The target is 7,8-dihydroneopterin aldolase, a folate biosynthesis enzyme, from the Bacteroidota/Chlorobiota group. The binding site spans two helices and the loop between them, a surface rich in arginine with acidic and hydrophobic side chains mixed in.

Target sequence: MSLGTVRLINAVFYAHHGVMQEEHRIGGRYEVDVSVDLDFKAAAESDDLSRTVDYERIYRLVQELVTRNRFYLIEKLAYLIAQRVLDAYACVQGIEVTVRKPNPPVGGPCDRAEAVYRYRRVGEPA

The binder is a nanobody (VHH), which starts as: EVQLVESGGGVVQPGGSLRLSCAASGFKFSYYNMSWVRQAPGKGPEWVSSINLFGDYTWYADSVKGRFTISRDNSKNTLYLQMNSLRPEDTALYYCAREVIGDSVDFGKSSQGTLVTVSS

Predicted complex (target, then binder):
């Protein structure tokens, strides 16, 4: 069975996450990738959105999670995005969610920090 | 399967108070924003209030601001609506719902709501 991939790449939001008091008050920029693996052959053959993932709906889910909540850890945000997408789409065989925080408060120059959450349903090769 | 069981409705005089509860099961409650929606007799559904994952952000319809308070207890998988200064216009069947993709809500299987009647 061949798997295809659908990706949302570099969705950008301003939100109030992190452990620093100033991060919670002022907010910061967050960048999100969502990459899902599924067999979308039937959707492609029939041009039928109901047989695949809708990346516009994934974007809105990410937007709501990122902008309507405050998390200490970007790991938690990446994890929750993945769990919510997997719950919404049984057809997803694998997922990778990346959350990036540019200019992280790490005490020195650092371009970005990121968390990457990967999950694959049992019995499926990568 | 998603199950949401509402309770706490009843008959109350104008100016009175009620506290609604919603017991959730069949999903990871703390992963979803939650909402209260009401439906008055002969009318369509009306959004009442929403709450984020941790309960630190809440939103209210203008018609209930200052009178209703939404809350949640994630350790008990329970959503609440404290309704104060009730008016006859608040008479409706009240449902809880989990928020899903695309600004949609999911009322769960077999949800019947809880009836609130405000009359003198």
């Amino acid at each position: 069975m061949s798997l295809g991939t659908v990706r949302l790449i570099n969705a950008v939001f301003y939100a109030h996450h992190g452990v620093m008091q100033e991060e919670h008050r002022i907010g910061g920029r967050y960048e999100v990738d969502v990459s899902v693996d599924l067999d979308f052959k039937a959707a492609a053959e029939s041009d039928d959105l109901s047989r695949t993932v809708d990346y516009e709906r994934i974007y809105r889910l990410v937007q709501e999670l990122v902008t309507r909540n405050r998390f200490y850890l970007i790991e938690k945000l990446a994890y929750l995005i993945a769990q919510r997408v997997l719950d919404a789409y049984a057809c997803v065989q694998g997922i990778e969610v990346t959350v990036r925080k540019p200019n992280p408060p790490v005490g020195g120059p650092c371009d970005r920090a990121e968390a990457v959450y990967r999950y694959r349903r049992v019995g499926e090769p990568a | 399967e998603v199950q949401l069981v509402e309770s706490g409705g009843g008959v109350v005089q104008p100016g009175g108070s009620l506290r609604l509860s919603c017991a959730a099961s069949g999903f990871k409650f703390s992963y979803y924003n939650m909402s209260w929606v009401r439906q008055a007799p002969g009318k369509g559904p009306e959004w009442v209030s929403s709450i984020n994952l941790f309960g630190d952000y809440t939103w209210y319809a203008d018609s209930v601001k200052g009178r209703f308070t939404i809350s949640r207890d994630n350790s008990k998988n329970t959503l609440y609506l404290q309704m104060n200064s009730l008016r006859p216009e608040d008479t409706a069947l009240y449902y809880c719902a989990r928020e899903v993709i695309g600004d949609s809500v999911d009322f769960g299987k077999s949800s019947q709501g809880t009836l609130v009647t405000v009359s003198s």

Residues are numbered sequentially along each chain, not by an antibody scheme. Every structure and outcome here is computed, and only experiments could confirm them.

## Mutant 1: Y57F, S104E, D106E

Problem: Can you tell me whether Y57F, S104E and D106E together lose or gain affinity relative to the starting design?

Solution: They gain predicted affinity, and this mutant becomes the current lead. Binder Ser104 has no stable partner, whereas Glu104 forms a salt bridge with target Arg57. Binder Phe57 gives up the tyrosine's hydrogen bond to target Arg70 but still rests against it, and binder Glu106 stays free. Elsewhere, binder Tyr31 and the Val100 backbone gain hydrogen bonds to target Tyr79 and Arg84, respectively. The salt bridge plausibly helps, but the changes arrive together.

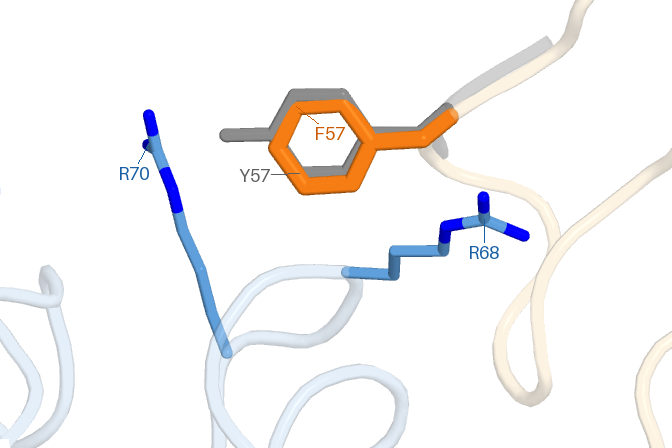
Y57F beside target Arg68 and Arg70, with the old side chain gray, the new one orange and target residues blue. In every panel, a dashed line is a polar contact in that particular model; the description keeps to bonds found in a majority of the models.

## Mutant 2: E104G

Problem: Where does E104G stand relative to the current lead in binding the target?

Solution: Behind it, by prediction. Glycine has no side chain to reach target Arg57, so that salt bridge disappears. Other contacts shift too, with binder Glu99 losing its bridge to target Arg68. This single change suggests that binder Glu104 earns its place.

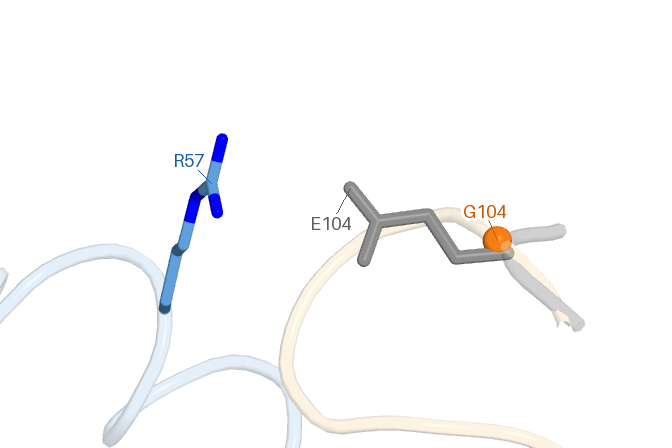
E104G beside target Arg57.

## Mutant 3: Y31F, L53R, F54V, V100I

Problem: Would Y31F, L53R, F54V and V100I disrupt binding?

Solution: Yes, predicted binding is badly disrupted. In the current lead, binder Tyr31 hydrogen-bonds to target Tyr79, binder Leu53 and Phe54 lie against target Phe71, and the binder's Val100 backbone bonds to target Arg84. The mutant cannot be placed reliably, so its contacts are unknown. An arginine on a hydrophobic patch is a reasonable suspect, but no change is isolated.

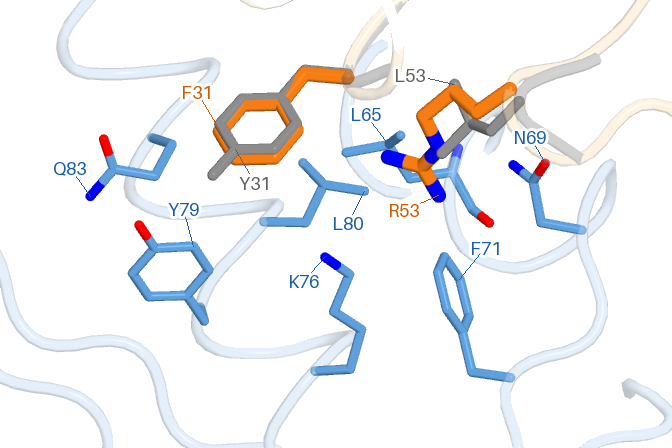
L53R and Y31F, laid onto the earlier design's pose, near target Asn69, Phe71, Tyr79 and Leu80.

## Mutant 4: Y32E

Problem: If we introduce Y32E, should we expect the binder to improve?

Solution: No, expect a steep decline. Binder Tyr32 lies against target Arg84 and hydrogen-bonds to target Asp87, while the mutant has no dependable binding arrangement. Glutamate might look like a partner for the arginine, but it removes the ring and probably brings negative charge near the aspartate.

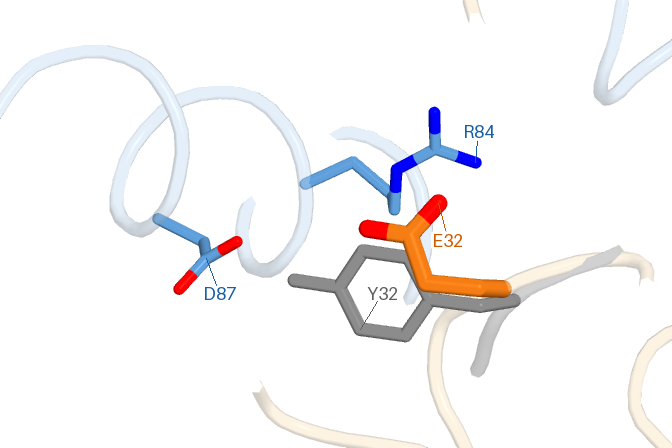
Y32E beside target Arg84 and Asp87.

## Mutant 5: Y32T

Problem: Does Y32T show enhanced affinity over the current lead?

Solution: No, computed affinity is greatly diminished, and again no convincing complex emerges. Threonine is neutral and keeps a hydroxyl, so repulsion cannot explain both results. More likely, tyrosine's long aromatic side chain is needed to cover target Arg84 while reaching Asp87.

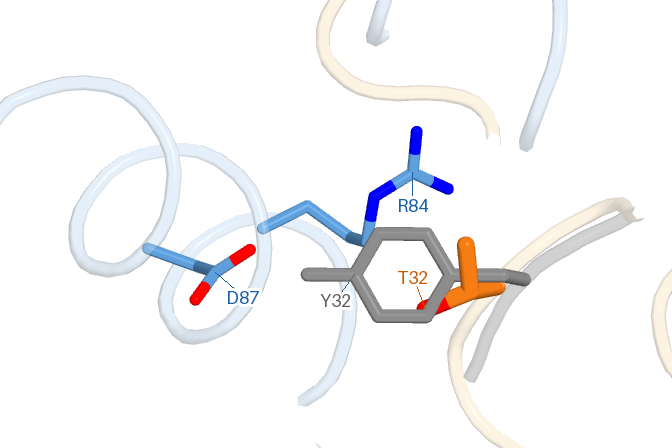
Y32T beside target Arg84 and Asp87.

## Mutant 6: N52L

Problem: Does N52L lose or gain affinity against the current lead?

Solution: It loses a great deal of predicted affinity. Binder Asn52 hydrogen-bonds to the target loop, at Asn69 and the backbone of Arg68. Leucine is similar in size, but its side chain cannot make these bonds, which may be why the mutant has no trustworthy placement.

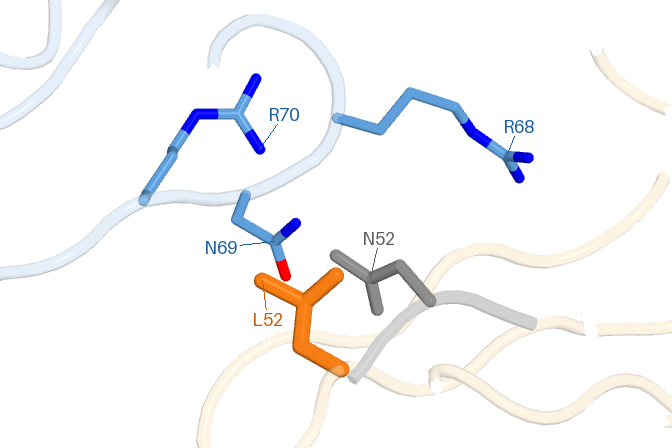
N52L beside target Arg68, Asn69 and Arg70.

## Mutant 7: E99Y, V100F, I101R

Problem: Where would you place a mutant carrying E99Y, V100F and I101R relative to the current lead?

Solution: Far behind in modelled binding. In the current lead, binder Glu99 pairs with target Arg68, the binder's Val100 backbone holds target Arg84, and binder Ile101 nestles among target Arg57, Arg60 and Leu61. The new geometry is unresolved. Added bulk and a more positive charge probably suit this arginine-rich surface poorly.

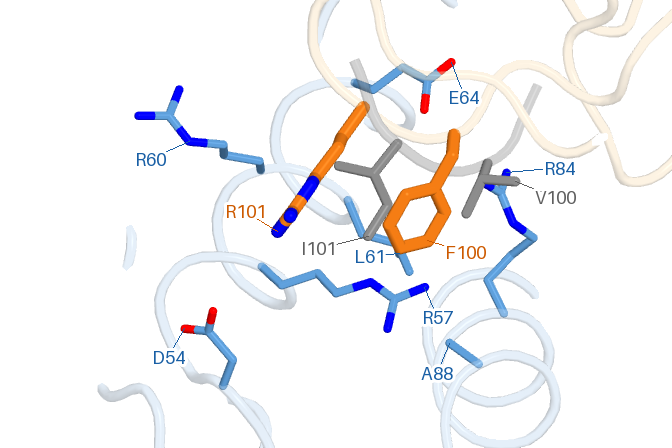
I101R and V100F near target Arg57, Arg60, Leu61 and Arg84.

## Mutant 8: N52Q

Problem: Would N52Q disrupt binding to the target?

Solution: Yes, severe disruption is predicted, with no reliable complex to inspect. Glutamine keeps the amide that binder Asn52 offers to target Arg68 and Asn69, but sets it one carbon farther out. Together with N52L, this suggests that the position needs both polarity and a short reach.

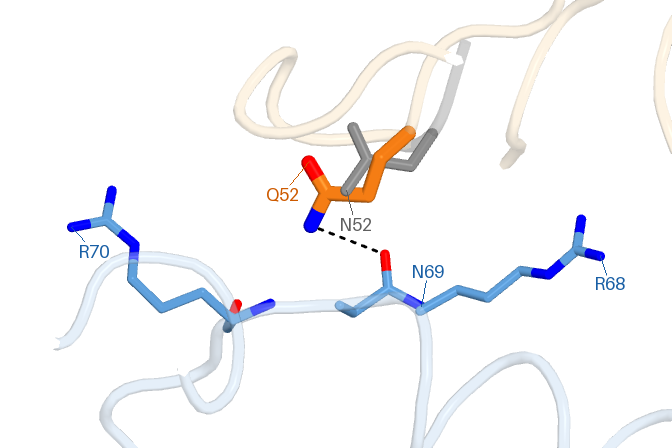
N52Q beside target Arg68, Asn69 and Arg70.

## Mutant 9: I101L

Problem: Should we expect improvement if we introduce I101L?

Solution: Yes, improvement is expected, and this becomes the current lead. Like isoleucine, binder Leu101 contacts target Arg60 and Leu61, but it exchanges target Arg57 for Glu64. Nearby, binder Asp103 gains a salt bridge to target Arg60. Moving the side chain's branch away from the backbone may let this binder loop settle better against the helix.

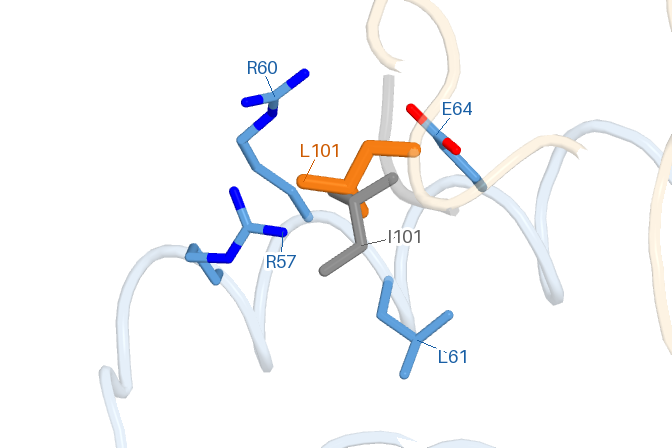
I101L among target Arg57, Arg60, Leu61 and Glu64.

## Mutant 10: D56A

Problem: Is affinity enhanced over the current lead by D56A?

Solution: No, predicted affinity is sharply diminished. Binder Asp56 only grazes target Arg70, and alanine makes no lasting contact, so direct contacts do not explain a loss this large. Farther away, binder Tyr31, Glu99 and Val100 lose their polar links to target Tyr79, Arg68 and Arg84, respectively. Perhaps the aspartate supports its own loop's shape or supplies useful negative charge.

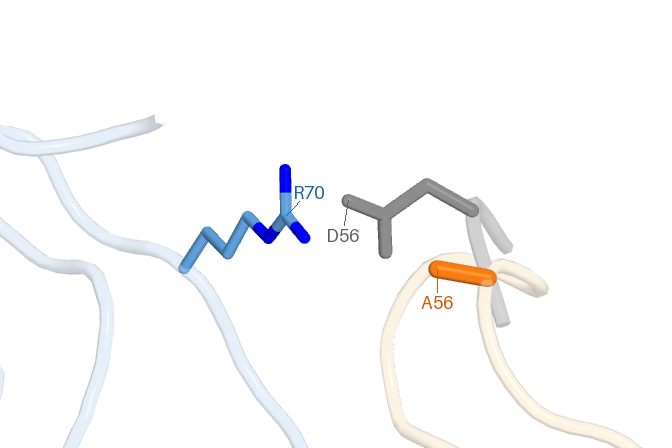
D56A beside target Arg70.

## Mutant 11: Y32F, F54V, L101D

Problem: Who can tell me whether Y32F, F54V and L101D lose or gain affinity?

Solution: They lose heavily in computed affinity, leaving the binder's position uncertain. The changes remove the hydroxyl that bonds to target Asp87 and the ring that meets target Phe71, and put an acid where leucine touches target Leu61 and Glu64. Any of these could hurt.

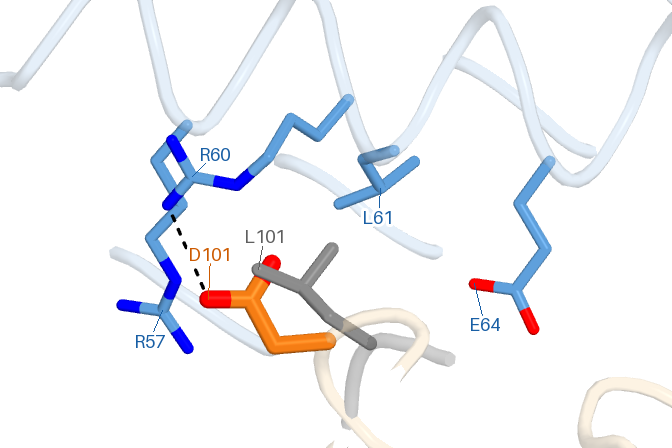
L101D among target Arg57, Arg60, Leu61 and Glu64.

## Mutant 12: N33W, L53M, L101R, G102Y

Problem: Where do N33W, L53M, L101R and G102Y leave us relative to the current lead?

Solution: Far behind in predicted binding. In the current lead, binder Asn33 skims the target loop, binder Leu53 sits against it, and binder Leu101 and Gly102 meet target Glu64. No credible fit emerges for the mutant. Its larger side chains may crowd the interface, though we cannot assign blame individually.

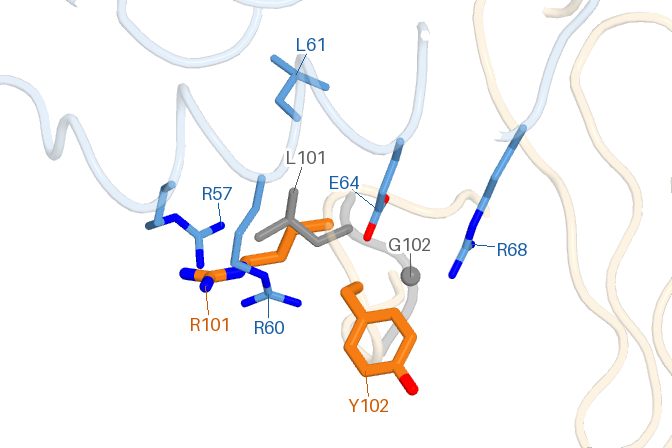
G102Y and L101R, laid onto the earlier design's pose, near target Arg60, Leu61, Glu64 and Arg68.

## Mutant 13: Y31L, F54G, W59Y, E104D

Problem: Would binding be disrupted by Y31L, F54G, W59Y and E104D?

Solution: Yes, modelled binding suffers greatly. Binder Leu31 keeps target Gln83 and Arg84 but loses Tyr79 and Leu80. Binder Gly54 lets go of target Phe71, and binder Tyr59 only brushes target Arg68, where tryptophan packs. Binder Asp104 keeps the charge but loses the bridge to target Arg57, probably through shorter reach. Each side chain shrinks, and the losses likely add up.

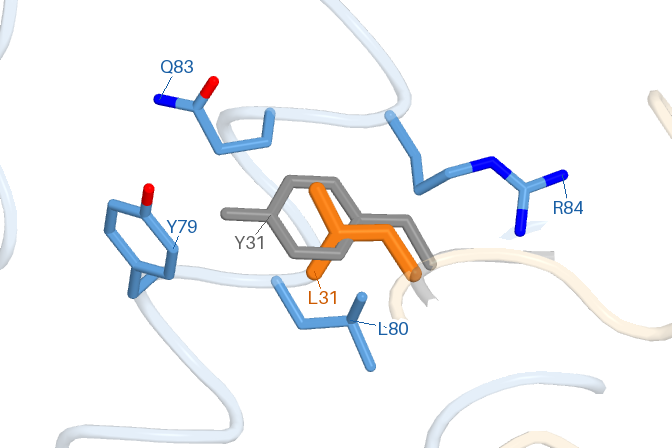
Y31L beside target Tyr79, Leu80, Gln83 and Arg84.

## Mutant 14: Y31H, F54M, F57L, G102V

Problem: If we make Y31H, F54M, F57L and G102V, should the binder improve?

Solution: Yes, improvement is predicted, and all four changes enter the current lead. Binder Val102 keeps glycine's backbone bond to target Glu64 and adds packing against target Glu64 and Arg68. Binder Met54 and Leu57 preserve contact with target Phe71 and Arg70, respectively, and binder His31 retains tyrosine's contacts except the bond to target Tyr79. Binder Leu53 now also reaches target Leu65 and Leu80, although binder Asn52 loses its bond to target Asn69. Broader packing may outweigh the lost hydrogen bonds, with credit belonging to the set.

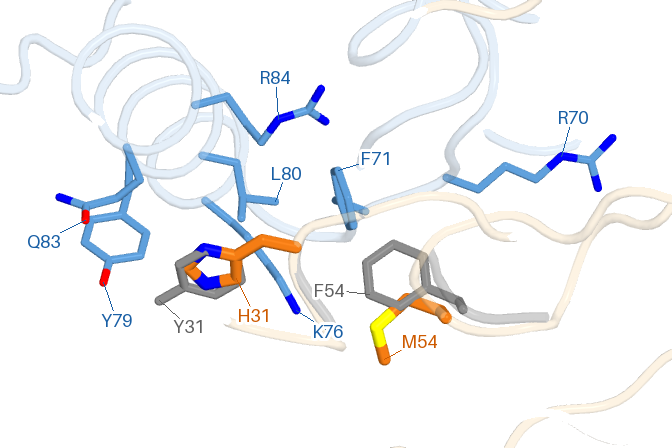
Y31H and F54M near target Phe71, Tyr79, Leu80 and Gln83.

## Mutant 15: Y32F, W59Y, L101P, E104Y

Problem: Do Y32F, W59Y, L101P and E104Y enhance affinity over the current lead?

Solution: No, expected affinity is much diminished. Binder Phe32 still covers target Arg84 but cannot bond to Asp87. Binder Tyr59 scarcely reaches target Arg68, and binder Tyr104 forfeits the bridge to target Arg57. Binder Pro101 loses target Glu64, while its neighbours Val100 and Val102 lose their backbone bonds to the target, suggesting that proline distorts the loop. The bridge from binder Arg98 to target Asp87 also goes.

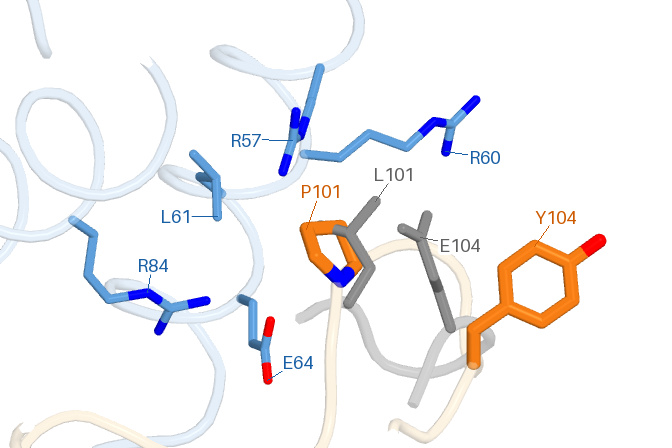
L101P and E104Y near target Arg57, Arg60, Leu61 and Glu64.

## Mutant 16: H31F, Y32L, L101D, D103F

Problem: Would you say that H31F, Y32L, L101D and D103F lose or gain affinity?

Solution: A large loss is predicted, and the new contacts cannot be read with confidence. Binder His31 and Tyr32 normally engage the target helix carrying Arg84, while binder Leu101 and Asp103 engage the one carrying Arg60. Losing the tyrosine, the leucine and a salt bridge together probably loosens the hold on both.

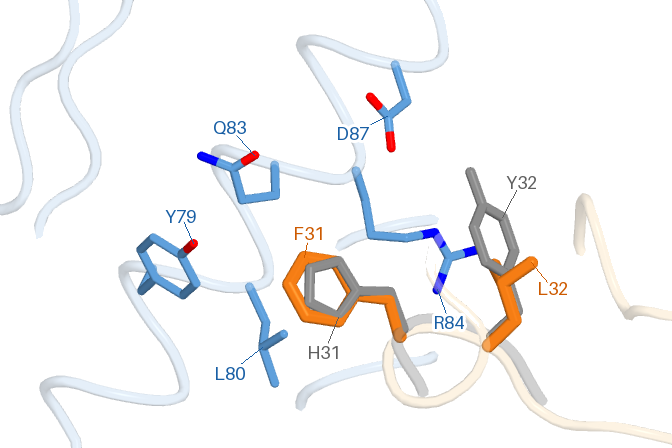
H31F and Y32L near target Leu80, Gln83, Arg84 and Asp87.

## Mutant 17: H31D, N33D, M54L, V105L

Problem: Where does a mutant with H31D, N33D, M54L and V105L stand against the current lead?

Solution: Behind it in computed binding. Binder Asp33 gains a salt bridge to target Arg68, and binder Asn52 regains its bond to target Asn69. However, binder Asp31 loses target Gln83, and binder Leu53 loses both target Leu65 and its backbone bond to target Asn69. Binder Leu54 still meets target Phe71, and binder position 105 stays unengaged. The new polar contacts apparently do not repay the losses.

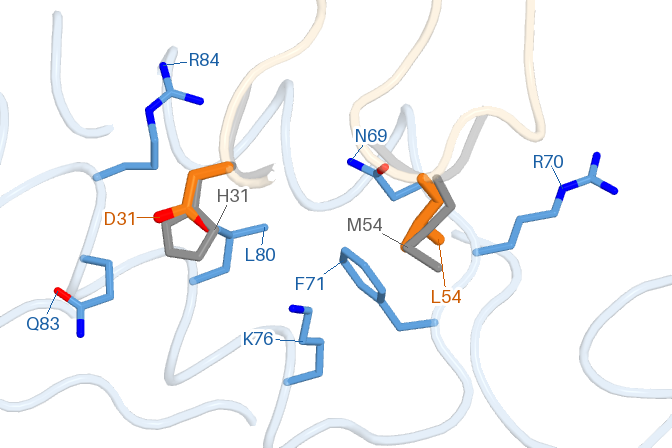
H31D and M54L near target Phe71, Leu80, Gln83 and Arg84.

## What this target wants

The best design is mutant 14, which carries Y31H, F54M, Y57L, I101L, G102V, S104E and D106E relative to the start. Its predicted binding is far better than the starting design's, and its interface is modelled with moderate confidence.

Final sequence: EVQLVESGGGVVQPGGSLRLSCAASGFKFSHYNMSWVRQAPGKGPEWVSSINLMGDLTWYADSVKGRFTISRDNSKNTLYLQMNSLRPEDTALYYCAREVLVDEVEFGKSSQGTLVTVSS

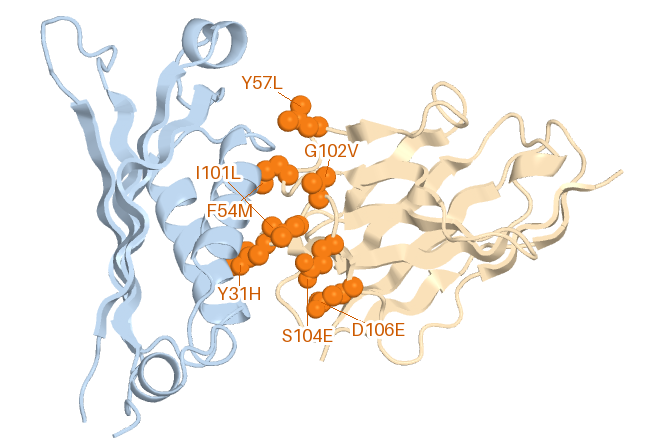
The whole final complex, with the target pale blue, the binder pale orange and side chains that differ from the start as orange spheres.

Single changes give the clearest guidance. On the binder, the predictions favor Tyr32 to span target Arg84 and Asp87, the short amide of Asn52 against the target loop, and leucine over isoleucine at 101. They also favor binder Glu104 opposite target Arg57, and binder Asp56 despite its slight contact.

Grouped changes offer less certain support for hydrophobic side chains at binder positions 53, 54, 57 and 102, Trp59 against target Arg68, and histidine or tyrosine at binder position 31. The favored design also pairs binder Arg98, Glu99 and Asp103 with target Asp87, Arg68 and Arg60, respectively.

The predictions argue against replacing binder Tyr32, Asn52 or Asp56, and against combinations that put charge or proline at 101, shrink 54 to valine or glycine, or remove the acids that face the target's arginines.